# Fitting an antibody Fv to an archaeal pectin degradation protein

This site on an archaeal pectin degradation protein mixes acidic and basic side chains with small nonpolar patches across strands and loops. A binder must cover the patches while compensating every charged group that it shields from water. All binding effects and structures described here are computed, not measured.

Target: MNVTEWDDPDRIDDLPGGERRVLAATDELMLVHYSLEAGAEGEPHAHDETTQATFVIEGALELRGERSRTLEAGDSYVVPPGTVHGVRALEPCRVIDAFTPPLGAYTSE

Starting Fv: VH: QVQLVQSGAEVKKPGASVKVSCKAFGYTFTGDFLHWVRQAPGQGLEWVGWIKPKAGVTRYAQKFQGRVTMTRDTSISTAYMELSRLRSDDTAVYYCARLPTTTIDSDDSWGQGTMVTVSS VL: DIQMTQSPSSVSASVGDRVTIACQASQYINEYLNWYQQRPGKAPQLLIYKADSLESGVPSRFSGSGSGTDFTLTINSLQPEDFATYYCQQYFVFPLTFGGGTKLEIK

Predicted complex (target, then binder):
């Protein structure tokens, strides 16, 4: 059992308009927390082999992909491998992503 | 076809409250956000806030926080906006609207507007 | 809050003219800008979304352009039904905000 305390994350990255905090991870599953400023966004992208699940803790988030949808605190979605998606924070947001398998770029190695 | 039908015009005195209704037809009421936008005579458009009808979650523009309450009754596909402690500068046409920013189909739909007049 | 400034506030033009309306955001909004048309006594209607995409059923004489902070609505070859008020609206962040409007009048 791998426990990661909030104050001792696996990794913290600064982003344009936000922060990524890599939390508990195994070689099968990874949890990542994002803090996003209003207006933070990234280019739409896809993960070749990874399924992403996202839960909105706080704020309002536009999910972009096949269809645009506005999500709020308590909403969640799952992105299959190969599916193009992107997000934009309509206000300050906090979200949790789960990745299976983990994204290698986010590991501290 | 999508249609939003609003309640009729209201005349109120300063300090009173008004409640405007908006009945939805032709789409799944609980699937989209519903916005309220007002327009003072001869003036531009001003966003008041939105309601997400499924759970009843709301967000208001700061200017209206504490004076506006948005509700809905999903059994009759109807949204409501109540504005309290009215003053003369609240005189406006109040629209309910589906806006493309929060609409599943990326389209817009507007009610016909409800004139609210606040005068002594 | 993001302030949206439209210019001019009004314009007089003749049928067949080309008209350009400007909209400026007080800060960066990428391309998250809509244009609405409002005829007298009617509710607004969406004309253009995401700065340059025409809404279904909108005539091709309407076009939008711009990104960042500066945006333009162009109407080529004005028709009688185009005499209305036009509003820009940003949706980059909440609260949603509108421009002050540009009234297009027949000369």
């Amino acid at each position: 059992m791998n426990v990661t305390e909030w104050d001792d994350p696996d990794r913290i990255d600064d982003l344009p308009g936000g922060e990524r905090r890599v939390l508990a991870a195994t070689d099968e599953l990874m949890l990542v927390h994002y803090s996003l400023e209003a207006g933070a966004e990234g280019e739409p992208h896809a993960h070749d082999e990874t399924t992403q699940a996202t839960f909105v803790i706080e704020g309002a988030l536009e999910l972009r992909g096949e269809r645009s949808r506005t999500l709020e605190a308590g909403d969640s979605y799952v992105v299959p491998p190969g599916t193009v998606h992107g997000v934009r924070a309509l206000e300050p947001c906090r979200v949790i992503d789960a990745f299976t398998p983990p994204l290698g770029a986010y590991t501290s190695e | 076809q999508v249609q939003l039908v609003q309640s009729g015009a209201e005349v109120k005195k300063p300090g009173a409250s008004v409640k405007v209704s908006c009945k939805a037809f032709g789409y799944t009421f609980t699937g989209d956000f519903l916005h309220w936008v007002r327009q003072a005579p001869g003036q531009g458009l001003e966003w008041v806030g939105w309601i997400k009808p499924k759970a009843g979650v709301t967000r208001y523009a700061q200017k209206f926080q504490g004076r506006v309450t948005m509700t809905r009754d999903t059994s009759i596909s109807t949204a409501y906006m109540e504005l309290s402690r009215l003053r003369s500068d609240d005189t406006a046409v109040y629209y309910c609207a589906r806006l493309p920013t929060t609409t599943i189909d990326s389209d817009d739909s507007w009610g016909q507007g409800t004139m609210v007049t606040v005068s002594s | 809050d993001i302030q949206m400034t439209q210019s001019p506030s009004s314009v007089s033009a003749s049928v067949g003219d080309r008209v350009t309306i400007a909209c400026q955001a007080s800060q960066y909004i990428n391309e998250y800008l809509n244009w609405y048309q409002q005829r007298p006594g009617k509710a607004p209607q969406l004309l253009i979304y995401k700065a340059d995409s025409l809404e279904s059923g909108v005539p091709s004489r309407f076009s939008g352009s711009g990104s960042g902070t500066d945006f333009t609505l162009t109407i080529n070859s004005l028709q009688p039904e185009d005499f209305a008020t036009y509003y820009c609206q940003q949706y980059f962040v909440f609260p949603l905000t509108f421009g002050g409007g540009t009234k297009l009048e027949i000369k």

Numbering is sequential along each chain. Binder residues are marked heavy or light, and each mutant is built on and compared with the reference, the best design so far.

Initially, heavy K52 and R59 form salt bridges with target carboxylates, and heavy F33 rests on target T70. Light N30 and Y32 hydrogen-bond to target E41, while CDR-L3 lies against target A38, G39, A60, R88 and L90.

## Heavy T103E + light N30D

Heavy T103E + light N30D greatly reduces predicted binding. In the reference, heavy T103 grazes target S68 and light N30 hydrogen-bonds to target E41; the mutant cannot be placed reliably. Repulsion from target E41 and E62 is plausible, but neither new carboxylate is tested alone.

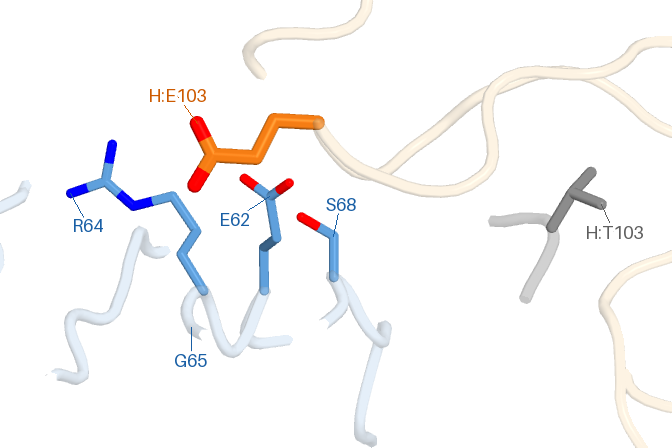
Heavy T103E, overlaid on the reference pose near target E62, R64 and S68, with the old side chain gray, the new one orange and target residues blue. The close-ups each come from a single predicted structure, whose polar contacts are dashed; the text goes by what most predictions agree on, which may be fewer bonds.

## Heavy A55R

Heavy A55R improves predicted binding. The CDR-H2 alanine has no lasting contact, whereas arginine forms salt bridges with target E72 and D75, its length and positive charge apparently suiting this acidic patch. Hydrogen bonds also appear from heavy T101 to target R88 and from heavy T103 to target E62. This mutant becomes the reference.

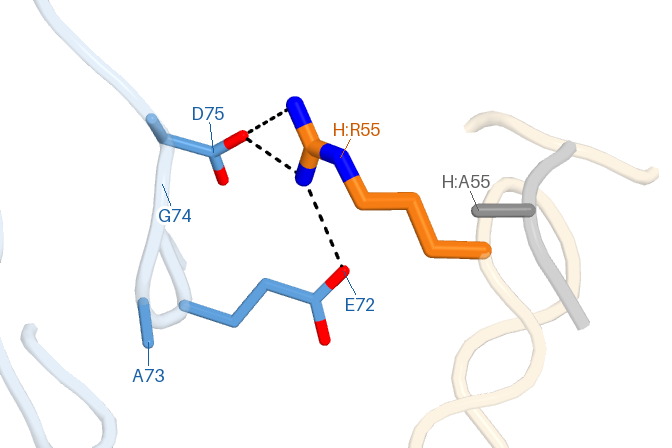
Heavy A55R beside target E72, A73 and D75.

## Heavy F33I + light F94S

The calculation strongly disfavors heavy F33I + light F94S. The original rings cover target T70 (heavy F33) and target A60 and L90 (light F94), and without them no dependable complex emerges. Lost nonpolar packing at either position could be responsible.

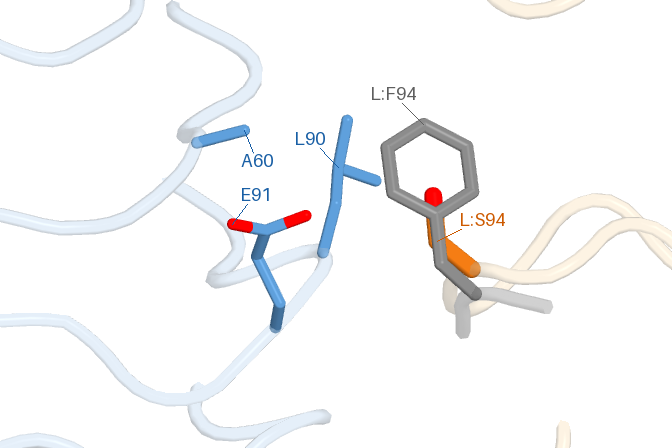
Light F94S near target A60, L90 and E91.

## Heavy F33L + heavy I104Q

Heavy F33L + heavy I104Q outperforms the reference in silico. Leucine preserves the contact with target T70. In CDR-H3, isoleucine merely leans on target S68, while glutamine adds hydrogen bonds to that serine and to the backbone of target G65 and S68. An amide may suit this polar loop better, although its contribution is not isolated. Both edits carry forward.

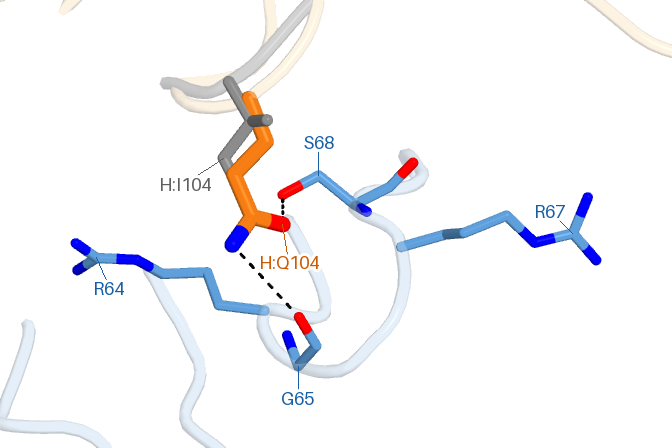
Heavy I104Q beside target G65, R67 and S68.

## Heavy R59L + light Y32N + light F94L

With heavy R59L + light Y32N + light F94L, predicted binding is far weaker. The replaced side chains supply, respectively, a salt bridge to target E91, a hydrogen bond to target E41 and packing against target A60 and L90. The mutant's placement is uncertain, and the loss cannot be assigned to one edit.

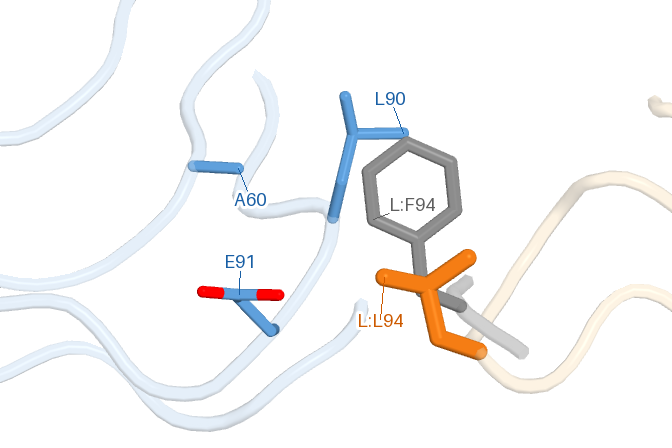
Light F94L, overlaid on the reference pose near target A60 and L90.

## Heavy R55L + light N30H

Heavy R55L + light N30H is predicted to be highly deleterious, leaving no trustworthy pose. Leucine cannot reproduce arginine's salt bridges with target E72 and D75, and histidine may fit poorly where asparagine hydrogen-bonds to target E41.

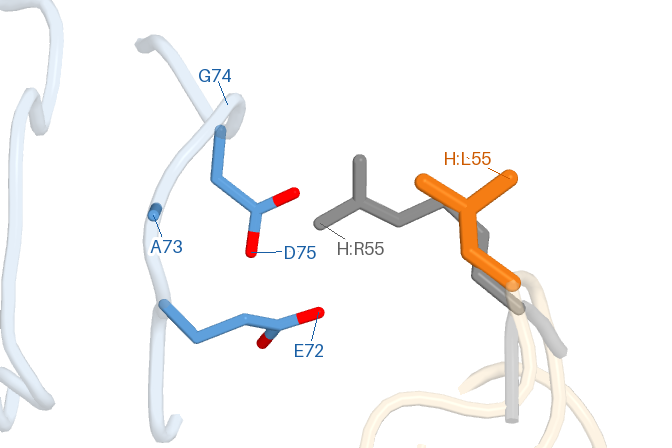
Heavy R55L near target E72, A73 and D75.

## Heavy K52H + heavy R55I

Heavy K52H + heavy R55I underperforms badly in silico. Both original residues pair with target E72 and D75. Isoleucine is uncharged and histidine mostly neutral, so lost charge complementarity probably explains why the mutant finds no clear binding mode.

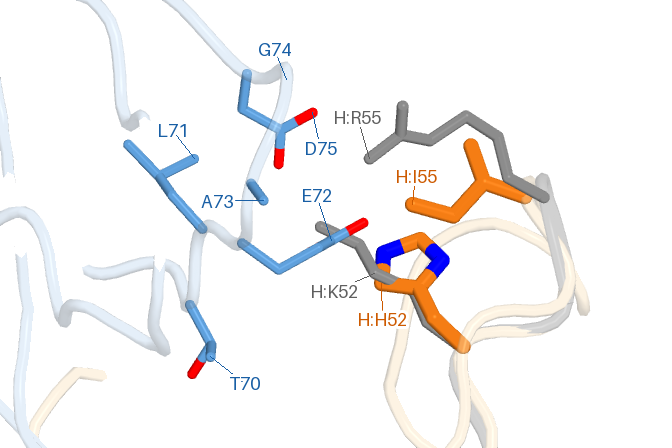
Heavy K52H + heavy R55I, overlaid on the reference pose near target T70, E72 and D75.

## Light F94W

Light F94W alone sharply reduces predicted binding. Tryptophan keeps the packing and backbone hydrogen bond with target L90 but trades target A60 for T70. Heavy R55 also loses its hydrogen bond to the target A73 backbone, suggesting that the larger ring shifts the fit in this background.

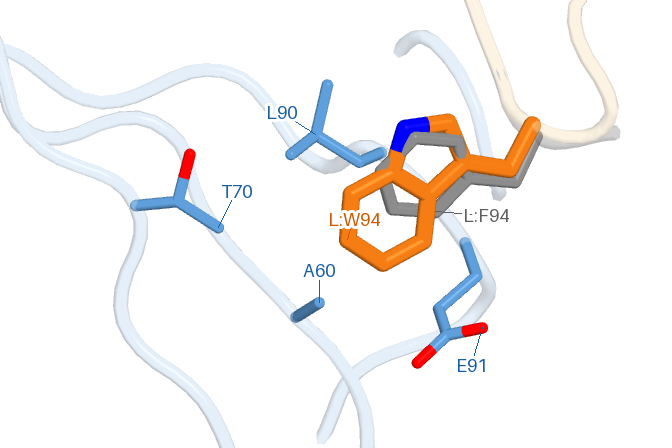
Light F94W among target A60, T70 and L90.

## Heavy Q104Y + light V93D

Heavy Q104Y + light V93D is heavily disfavored by the calculation, with no reliable placement. The edits remove the amide at target G65 and S68 and put a charge where valine touches target A38. Either could hurt.

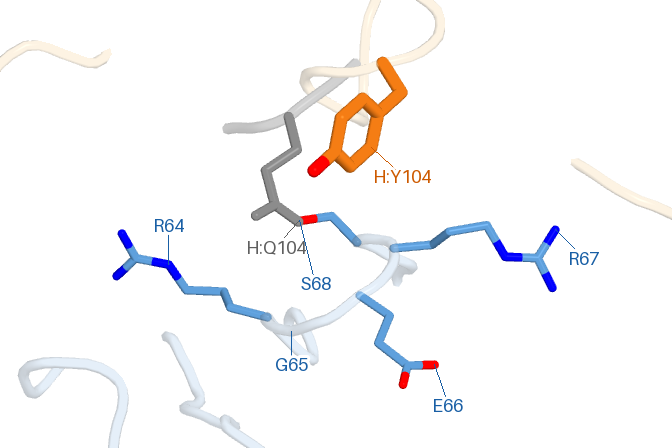
Heavy Q104Y, overlaid on the reference pose near target G65, R67 and S68.

## Light V93D

Light V93D by itself makes predicted binding much weaker, and the pose is again unresolved. This edit therefore suffices for a loss like the preceding one, leaving the effect of heavy Q104Y unknown. Valine's nonpolar contact with target A38 probably offers a carboxylate no compensation for shedding water.

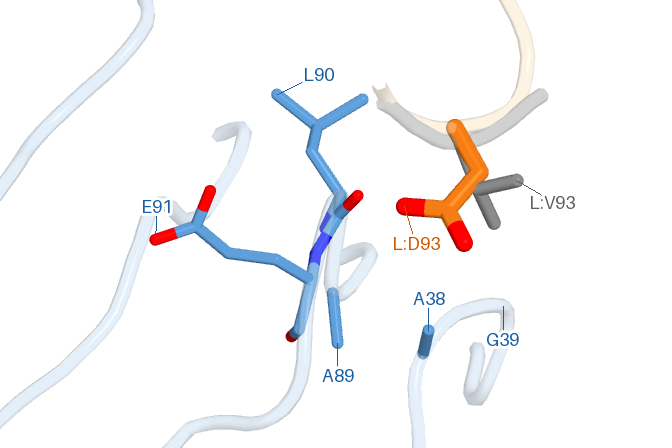
Light V93D, overlaid on the reference pose near target A38, L90 and E91.

## Heavy R59N + light V93Y

For heavy R59N + light V93Y, predicted binding is severely reduced. Asparagine cannot maintain the salt bridge to target E91, and tyrosine may crowd valine's place against target A38. Without a credible pose, both explanations remain tentative.

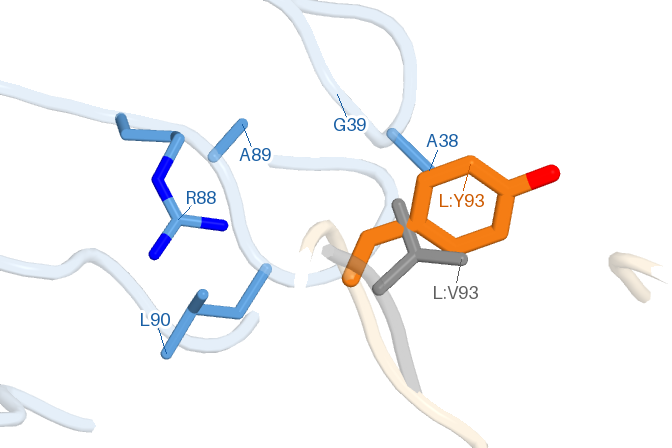
Light V93Y near target A38, G39 and L90.

## Light F94Y

Light F94Y is predicted to be deleterious. Tyrosine retains phenylalanine's contacts with target A60 and L90, so local contacts do not explain the result. Farther away, heavy R55 loses its bonds to target E72 and A73, which may outweigh new CDR-H3 hydrogen bonds to target E62 and S68.

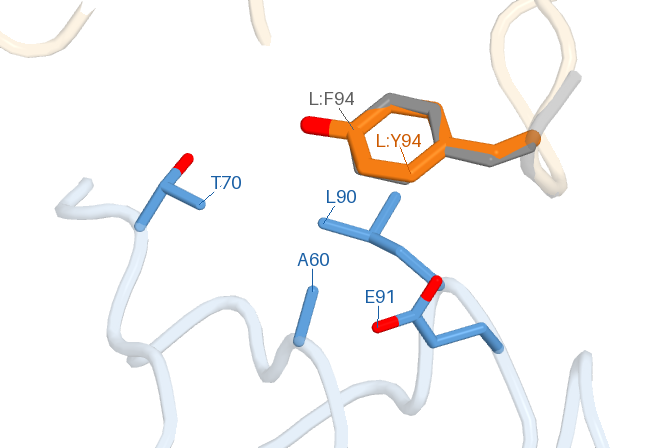
Light F94Y among target A60, T70 and L90.

## Heavy Q104D + light V93M

Heavy Q104D + light V93M leaves predicted binding essentially unchanged. Methionine touches target A38 as valine does, while aspartate gives up glutamine's contacts with target G65 and S68. Those hydrogen bonds may be dispensable, or the edits may offset each other. Neither is kept.

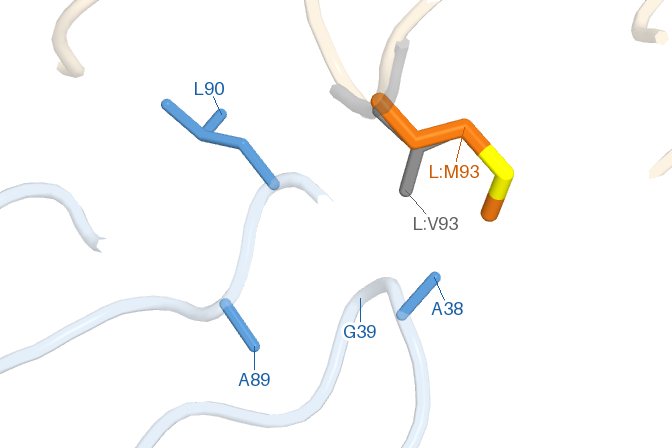
Light V93M near target A38, G39 and L90.

## Heavy V57T + light F94L

Heavy V57T + light F94L is predicted to be roughly neutral. Threonine adds a hydrogen bond to target E72, which valine only rests against. Leucine keeps the backbone bond to target L90 but loses the ring's packing. Meanwhile, heavy W50 reaches target T70 and heavy K52 loses its salt bridge to target E72. Gains and losses may cancel, and the reference stays.

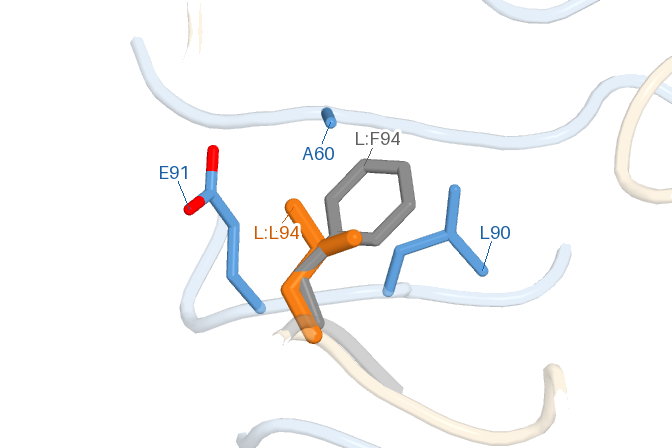
Light F94L near target A60, L90 and E91.

## Heavy V57S + heavy Q104D + light F94W

With heavy V57S + heavy Q104D + light F94W, predicted binding is stronger. Serine exchanges valine's packing for a hydrogen bond to target E72, which also gains a salt bridge from heavy R59. Aspartate only brushes target S68. Tryptophan retains target A60 and L90 while adding T70 and E91.

Since light F94W alone is strongly disfavored, the accompanying edits probably help accommodate the ring, though their separate roles are unresolved. All three enter the reference.

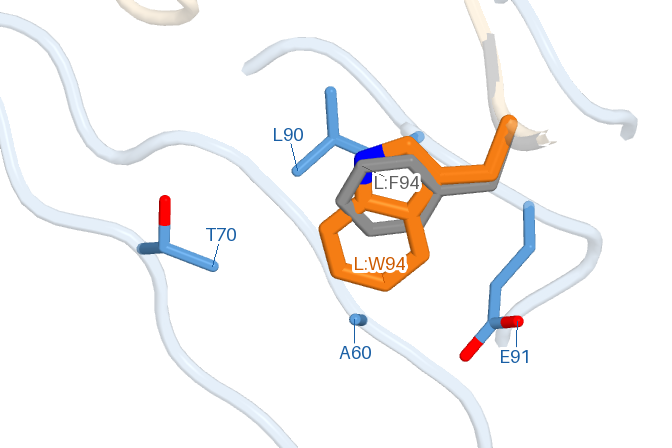
Light F94W among target A60, T70, L90 and E91.

## Heavy L33F + light Y91F

The calculation favors heavy L33F + light Y91F. Heavy L33 no longer has a steady contact in this reference, and phenylalanine restores packing against target T70. Light F91 keeps the hydrogen bond to target R88, which involves backbone and needs no tyrosine hydroxyl. Heavy T103 also settles against target E62. Better packing is a plausible cause, but neither edit is isolated. Both are kept.

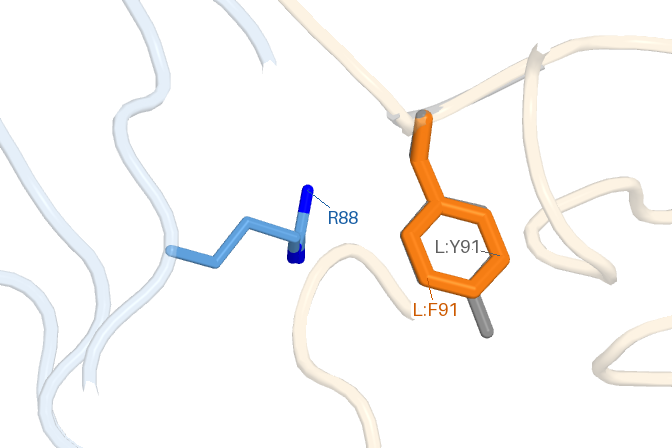
Light Y91F beside target R88.

## The resulting design and the target's preferences

The best design carries heavy A55R + heavy V57S + heavy I104D + light Y91F + light F94W. Its modelled interface is confident, and its predicted binding is far stronger than that of the starting Fv.

Final Fv: VH: QVQLVQSGAEVKKPGASVKVSCKAFGYTFTGDFLHWVRQAPGQGLEWVGWIKPKRGSTRYAQKFQGRVTMTRDTSISTAYMELSRLRSDDTAVYYCARLPTTTDDSDDSWGQGTMVTVSS VL: DIQMTQSPSSVSASVGDRVTIACQASQYINEYLNWYQQRPGKAPQLLIYKADSLESGVPSRFSGSGSGTDFTLTINSLQPEDFATYYCQQFFVWPLTFGGGTKLEIK

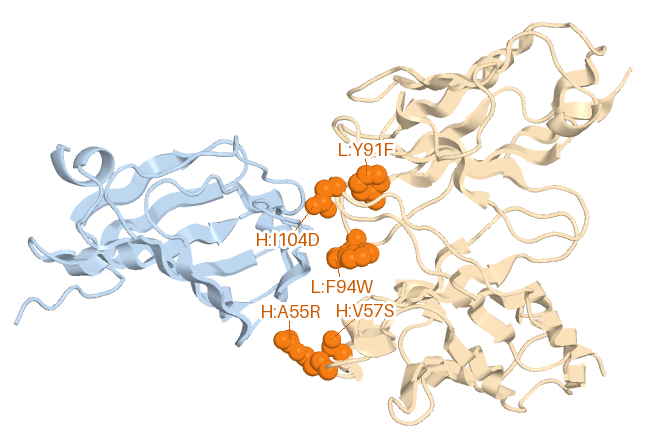
The whole final complex, with the target pale blue, the binder pale orange and side chains that differ from the start as orange spheres.

The predictions favor positive side chains at heavy 52, 55 and 59, facing target E72, D75 and E91, with the clearest evidence for heavy R55. A small hydroxyl-bearing residue at heavy 57 fits beside them. Neutral hydrogen-bonding groups at light 30 and 32 meet target E41, and heavy T103 meets target E62 and R64. Heavy 104 appears more adaptable: its final aspartate hydrogen-bonds to target S68 despite the like charge of nearby target E62.

For packing, the favored combination places phenylalanine at heavy 33 against target T70, a modest nonpolar residue at light 93 against target A38, and a large hydrophobic ring at light 94 against target L90. Light 91, 92 and 94 add backbone hydrogen bonds with target R88 and L90.

The calculations argue against aspartate at light 93, and against tyrosine or tryptophan at light 94 as a lone edit. Combined edits also suggest avoiding loss of the CDR-H2 positive charges, or new acids at light 30 and heavy 103.